Changes to a nanobody designed against a DUF4160 domain-containing protein

The target is a DUF4160 domain-containing protein from Gammaproteobacteria: MGYLIRCSFLDWFDMPTLLLQEGFKFFFYANEHEPKHIHVEKAGEFAKIEWATLHVVHNYMKPKDLKKVLSIVEANKESFERKWDEYFNQR

The starting nanobody, numbered sequentially along its chain, is: QVQLQESGGGLVQAGGSLRLSCAASGTIDDIFTEGWYRQAPGKEREFVAAILILGSTTYADSVKGRFTISRDNAKNTVYLQMNSLKPEDTAVYYCAVLAVNEEEDETRNYWGQGTQVTVSS

Folding the sequences together gives this model.
């Protein structure tokens, strides 16, 4: 019934928000299953962080902003995990 | 500048223990995360353990309950206590740090040279 709607193209454009805080938007891509990543942006700055380890995979943020981002992610890891699980486990 | 030096590797029998040390030089004010990775022959480097910026720790599933990461802030040293070692733990172990590169005003991953751990059956 909804197979084409759950196809990778529609999932690619869906970017569920994990958190909006201090001008940072934390989100994930619906088509990004494994390994899980957190994407974060602020005013043209961007970072991609591996979920499980919080290893920074790509970083285009100023050091100050990245420091705050990593602190926010660590403090919200359980909440982000719940939101991730709720999104993908709705089926 | 951050310089990392691992030590404490060696040969040990299965079931034994080792403690790895990673000493950082150059007064480390802007370290964001610290961790250990390992690479066995013919395999890709894999995550082992990390201390995150607020102080919580994470571990790979394969080492949970056997390995403990800790930090001595006075010595700028991170430790990996490895207990109940198995032959599958045989690898070169690398210390890694995410920190600010002051000359470039950017954040970088720094790596040590690695220390060999060999676990015999």
């Amino acid at each position: 019934m909804g197979y084409l709607i759950r196809c990778s193209f529609l999932d690619w454009f869906d970017m569920p928000t994990l958190l909006l805080q201090e001008g940072f938007k934390f989100f994930f891509y619906a088509n990004e299953h494994e390994p899980k990543h957190i994407h974060v942006e602020k005013a043209g700055e961007f970072a991609k962080i591996e979920w499980a380890t919080l290893h920074v995979v790509h970083n285009y943020m100023k050091p100050k902003d990245l420091k705050k981002v990593l602190s926010i992610v660590e403090a919200n890891k359980e909440s982000f995990e719940r939101k991730w699980d709720e999104y993908f486990n709705q089926r | 500048q951050v310089q990392l030096q691992e030590s404490g590797g060696g040969l040990v029998q299965a079931g034994g223990s080792l403690r790895l040390s990673c000493a950082a030089s150059g007064t480390i004010d802007d370290i964001f995360t610290e961790g250990w990775y390992r690479q066995a022959p013919g395999k890709e480097r894999e995550f082992v353990a990390a201390i995150l910026i607020l102080g919580s720790t994470t571990y790979a599933d394969s080492v949970k309950g056997r390995f403990t990461i800790s930090r001595d802030n006075a010595k700028n040293t991170v430790y990996l206590q490895m207990n109940s070692l198995k032959p599958e733990d045989t690898a070169v172990y690398y210390c890694a740090v995410l920190a600010v590169n002051e000359e470039e005003d950017e954040t970088r991953n720094y790596w040590g040279q690695g220390t060999q751990v060999t676990v015999s059956s």

Every structure and binding outcome here comes from computation, and none has been measured.

1. Is the nanobody's E106L mutant expected to keep, gain or lose binding? It is predicted to gain binding, and becomes the baseline. Position 106 in CDR3 only grazes target P63, as either glutamate or leucine, so its own contacts do not explain the gain. Elsewhere, binder D30 forms a salt bridge with target K67, binder T33 meets target L54, and binder L52 meets target T53. Exchanging a charge for a hydrophobic side chain may let the nanobody settle differently.

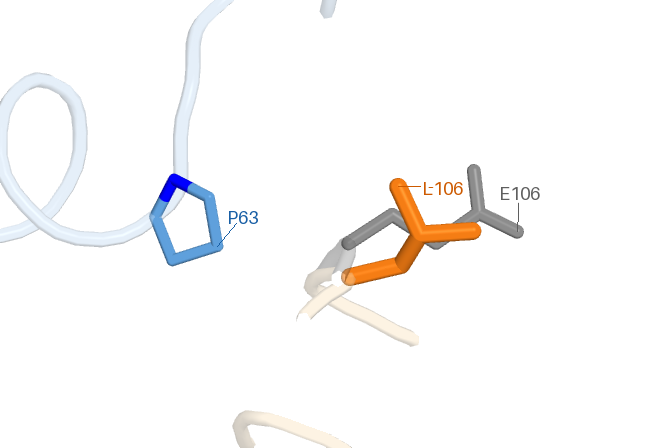
E106L beside target P63, with the old side chain in gray, the new one in orange and the target in blue. In every panel, a dashed line is a polar contact in that particular model; the text goes by what most predictions agree on, which may be fewer bonds.

2. Does D30G compromise binding relative to the baseline? Yes, predicted binding suffers greatly. The aspartate in CDR1 lies against target K67 and pairs with its charge, whereas the mutant cannot be placed reliably on the target. Glycine removes that side chain and may also make the loop too flexible.

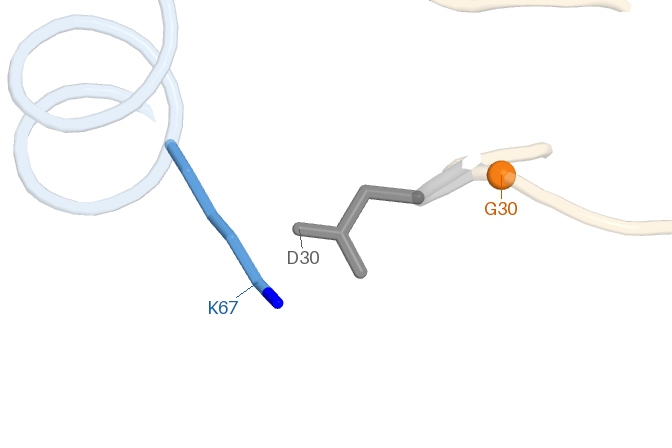
D30G with target K67.

3. In which direction does I53P push binding? Steeply downward, in the prediction. This CDR2 isoleucine rests against target L54, K67, L70 and S71, and its backbone hydrogen-bonds to target E74. With proline, no convincing complex emerges. Proline lacks a backbone NH and constrains the chain, so it probably disrupts both the bonding and the fit against the target helix.

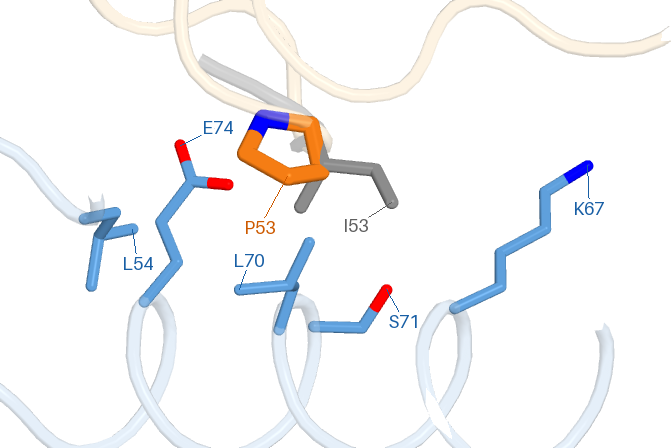
I53P with target L54, K67, L70, S71 and E74.

4. Should T107Y be considered a gain-of-binding change? No, it is predicted to lose heavily. In CDR3, tyrosine keeps threonine's contact with target L66, reaches target P63 and adds a backbone hydrogen bond to target N59. However, binder F32 leaves target L66, and target K67 loses both its salt bridge to binder D30 and its packing with binder I53. The large ring seems to make its contacts at the other loops' expense.

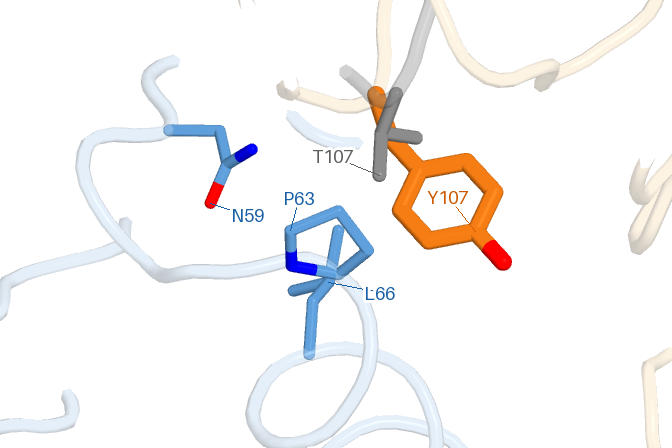
T107Y with target N59, P63 and L66.

5. What would you expect if L54Y and G55Y were applied together? Expect much weaker binding, with no dependable bound arrangement. In the baseline's CDR2, L54 lies on target S71, E74 and A75 and bonds to E74 through its backbone, while binder G55 just brushes that glutamate. Two aromatic rings may crowd this turn, though neither change can be blamed alone.

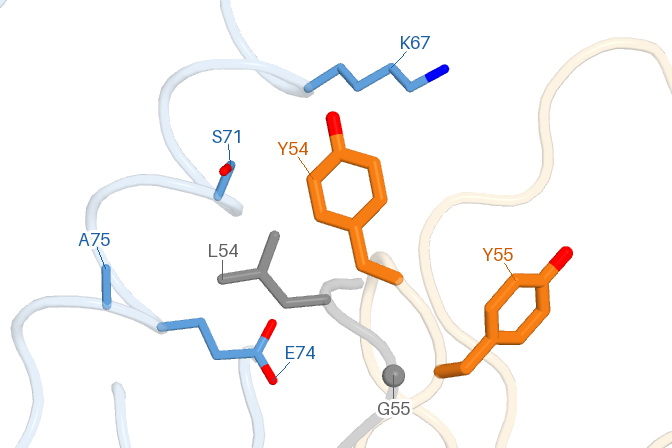
L54Y and G55Y with target K67, S71, E74 and A75.

6. Is the L52V mutant likely to keep, gain or lose binding? A large loss is predicted. The CDR2 leucine touches target T53, L54 and E74, while the valine mutant finds no reliable position on the target. Valine is also hydrophobic, but it is shorter and branches nearer the backbone, which suggests that reach and shape matter here.

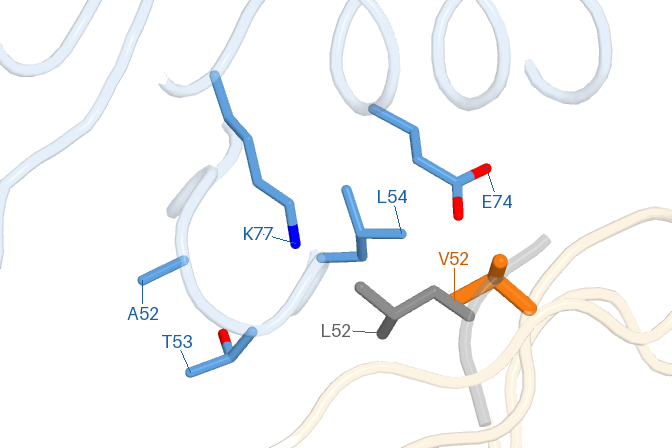
L52V with target A52, T53, L54, E74 and K77.

7. Does S56D compromise binding? No, predicted binding roughly matches the baseline, which stays as it is. The CDR2 serine hydrogen-bonds to target E74, and aspartate instead puts a negative charge near that negative side chain. Repulsion would be the usual expectation, so the contacts do not explain this tolerance.

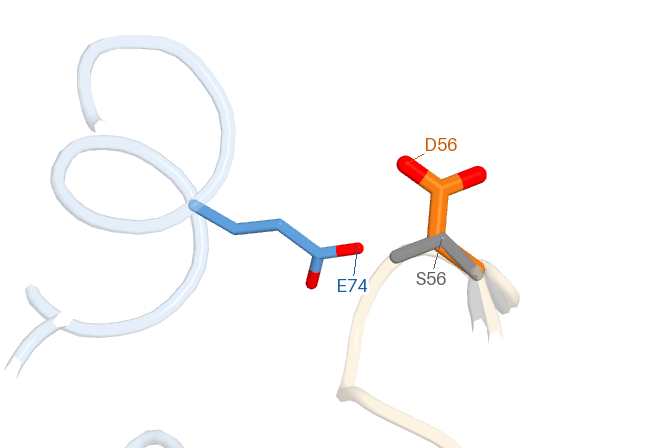
S56D with target E74.

8. In which direction do D30Q and S56H together push binding? Downward, as modelled. Glutamine in CDR1 still touches target K67, but a hydrogen bond replaces the salt bridge. Histidine in CDR2 both bonds to and leans on target E74. Meanwhile, binder T33 and I53 lose target L54, and binder L52 loses target T53. New hydrogen bonds to target H55 and V56 apparently do not compensate, and the effects of the two changes cannot be separated.

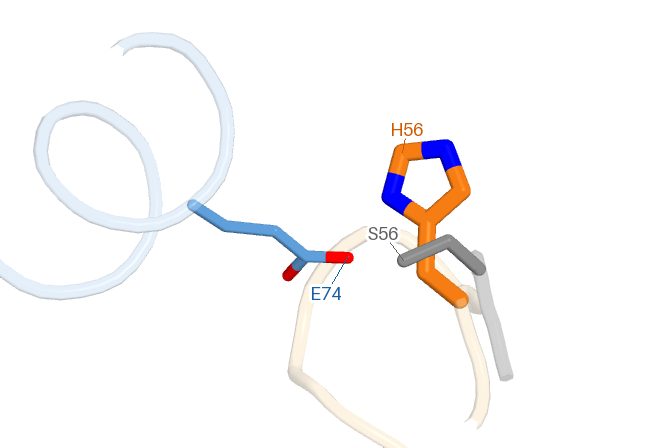
S56H with target E74.

9. Should F32Y with T58V count as a gain-of-binding mutant? No, it is predicted to lose binding. Binder F32 in CDR1 covers target L66, K67 and L70. Tyrosine keeps these contacts and also reaches target P63, hydrogen-bonding to its backbone. Position 58 in CDR2 only skims the target near A52 with either side chain. Binder T33, L52 and I53 again give up contacts with target T53 or L54, which may outweigh the additions.

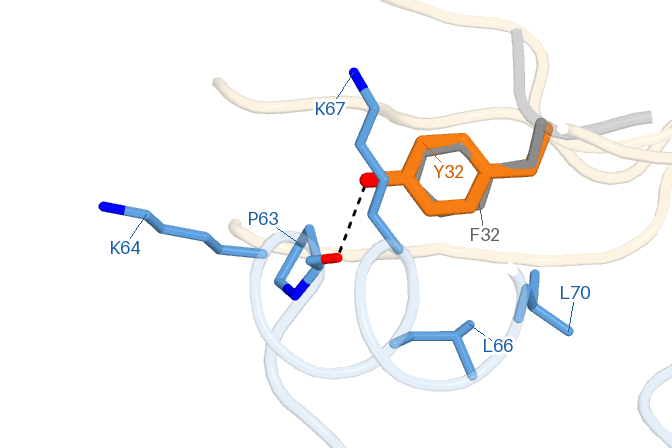
F32Y with target P63, K64, L66, K67 and L70.

10. What would you expect from S56Y alone? Expect far weaker binding. Tyrosine lies against target E74 and bonds to it through the backbone, but serine's side-chain hydrogen bond is gone. Binder T33 and I53 also part from target L54, and binder L52 from target T53. Since the small aspartate is tolerated at this CDR2 position, bulk is the likelier problem.

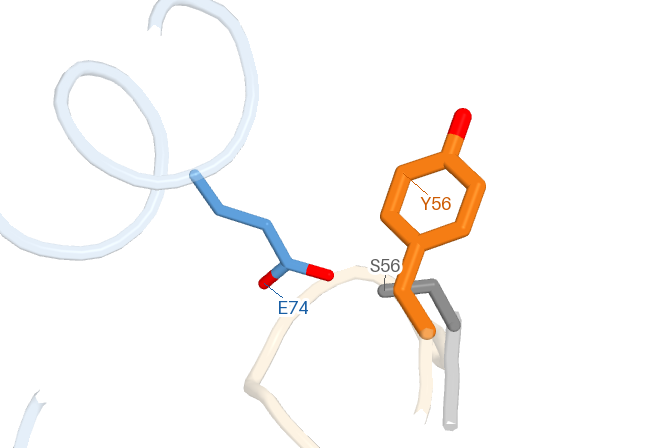
S56Y with target E74.

11. Is the binder's L54V mutant expected to keep, gain or lose binding? It is expected to lose a great deal, and yields no trustworthy complex. The CDR2 leucine spans target S71, E74 and A75. Valine may fall short of that helix surface, or disturb the backbone that hydrogen-bonds to target E74.

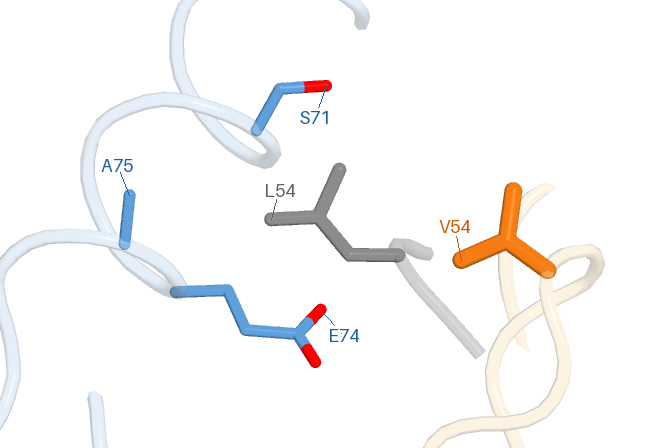
L54V laid onto the baseline's pose, with target S71, E74 and A75.

12. Does N109Y compromise binding relative to the baseline? No, it is a predicted improvement, and joins E106L in the new baseline. The CDR3 asparagine has no lasting contact with the target. Tyrosine rests on target H55 and V56, and hydrogen-bonds to the histidine and to the valine's backbone. Binder framework residue Y37 also engages target H55, and the backbone of binder G55 bonds to target E74. A ring with a polar tip seems to suit this target loop well enough to offset the loss of binder D30's salt bridge and some packing by binder T33 and L52.

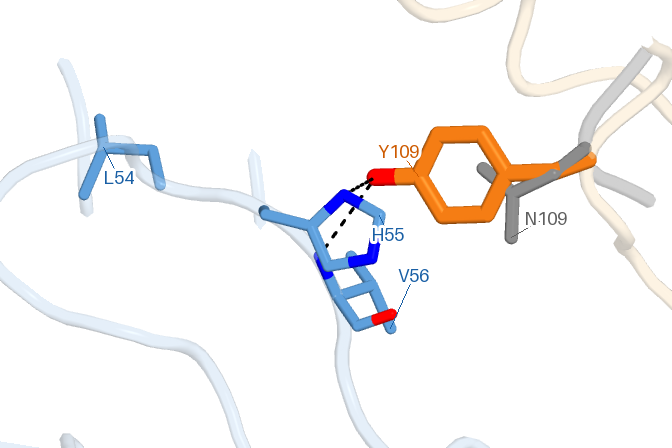
N109Y with target L54, H55 and V56.

13. In which direction does T58V alone push binding? Predicted binding stays about level, and the change is not kept. Threonine in CDR2 grazes target A52, T53 and K77, and valine grazes the first two, so the hydroxyl appears dispensable. This points to F32Y as the likelier liability in mutant 9, although the baseline differs.

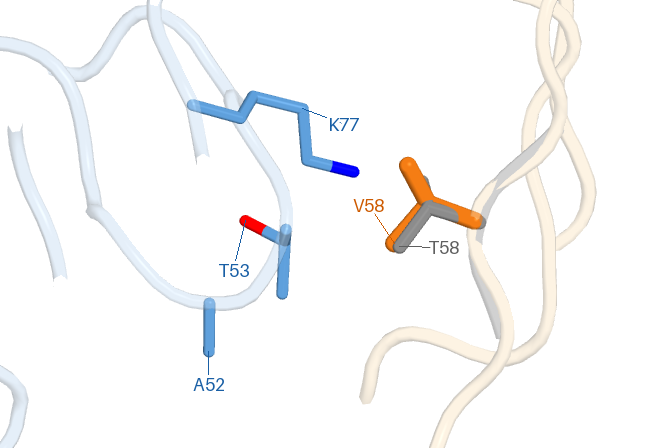
T58V with target A52, T53 and K77.

14. Should F32V with L54Y be considered a gain-of-binding mutant? No, computed binding falls sharply. Valine in CDR1 keeps target K67 and L70 but no longer reaches L66. Tyrosine in CDR2 preserves leucine's contacts with target S71 and E74, yet neighboring binder I53 loses target L70 and S71, and binder Y37 stops packing against target H55. Poorer packing plausibly outweighs the return of binder D30's salt bridge, with either change or both responsible.

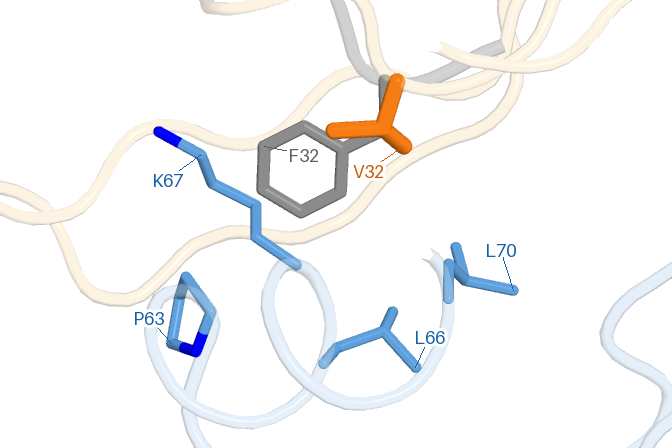
F32V with target P63, L66, K67 and L70.

15. What would you expect if D30E were applied? Expect roughly unchanged binding, so aspartate stays. In this baseline, the CDR1 aspartate makes no consistent contact, while the longer glutamate reaches target K67 and forms a salt bridge. That pairing seems to be worth little here, perhaps because water competes for both charges.

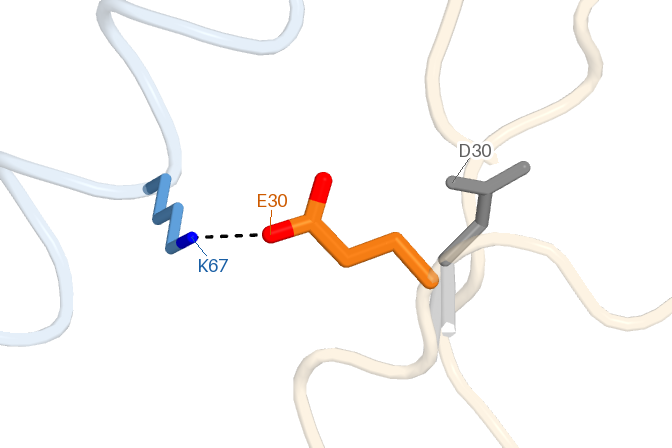
D30E with target K67.

16. Is the mutant with L106I and T107A expected to keep, gain or lose binding? It is predicted to gain binding, and both CDR3 changes are kept. Where leucine only brushes target P63, isoleucine sits against target N59 and Y60. Alanine gives up threonine's contact with target L66 but retains the backbone hydrogen bond to target N59. The smaller residue may let its neighbor settle in, but the credit belongs to the pair.

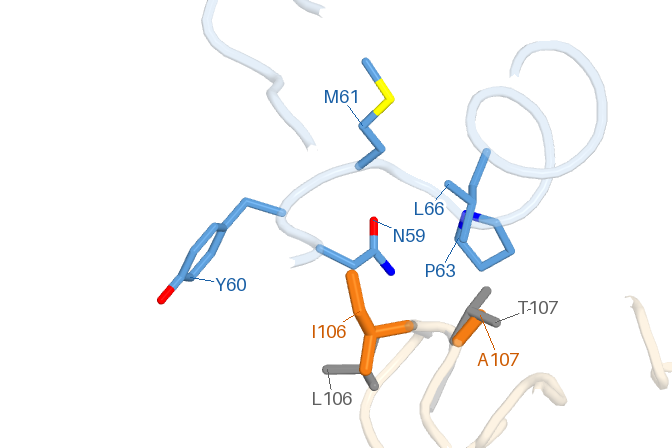
L106I and T107A with target N59, Y60, M61, P63 and L66.

The best design is mutant 16, which differs from the start by E106I, T107A and N109Y. It is predicted to bind far better than the starting nanobody, and its interface is modelled with confidence.

Its sequence is: QVQLQESGGGLVQAGGSLRLSCAASGTIDDIFTEGWYRQAPGKEREFVAAILILGSTTYADSVKGRFTISRDNAKNTVYLQMNSLKPEDTAVYYCAVLAVNEEEDIARYYWGQGTQVTVSS

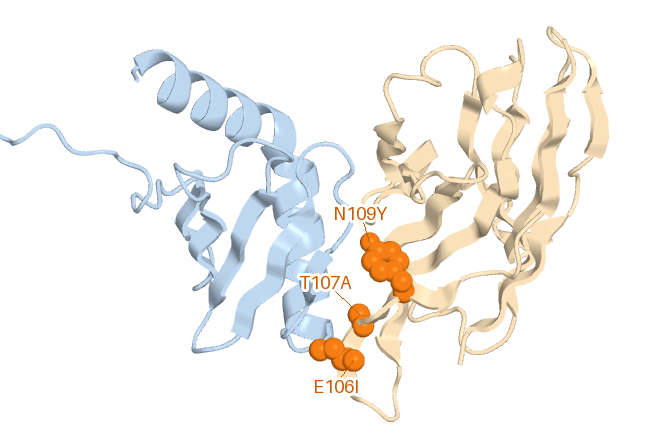
The whole final complex, with the target in pale blue, the binder in pale orange and the side chains that differ from the start as orange spheres.

What does this target want from a binder? The predictions favor close hydrophobic packing along the target helix from P63 to E74, supplied largely by binder F32, L52, I53 and L54. They also favor a CDR2 backbone, at positions 53 to 56, that hydrogen-bonds to target E74. The exact shapes seem to matter, since even valine in place of either leucine fares much worse.

The predicted gains come from CDR3, facing the target stretch from H55 to Y60. Favored there are a tyrosine at 109 that both packs and hydrogen-bonds, and a hydrophobic residue at 106, best as isoleucine paired with alanine at 107. Binder Y37, F47, L98 and V100 complete the interface, though no mutant tests them.

The predictions argue against glycine at binder position 30, proline at 53, and tyrosine at 56 or 107. Replacing F32 or putting tyrosine at 54 or 55 also looks unfavorable, though these are tried only in pairs. An added salt bridge or hydrogen bond is no assurance of better predicted binding, especially when packing along the helix is lost.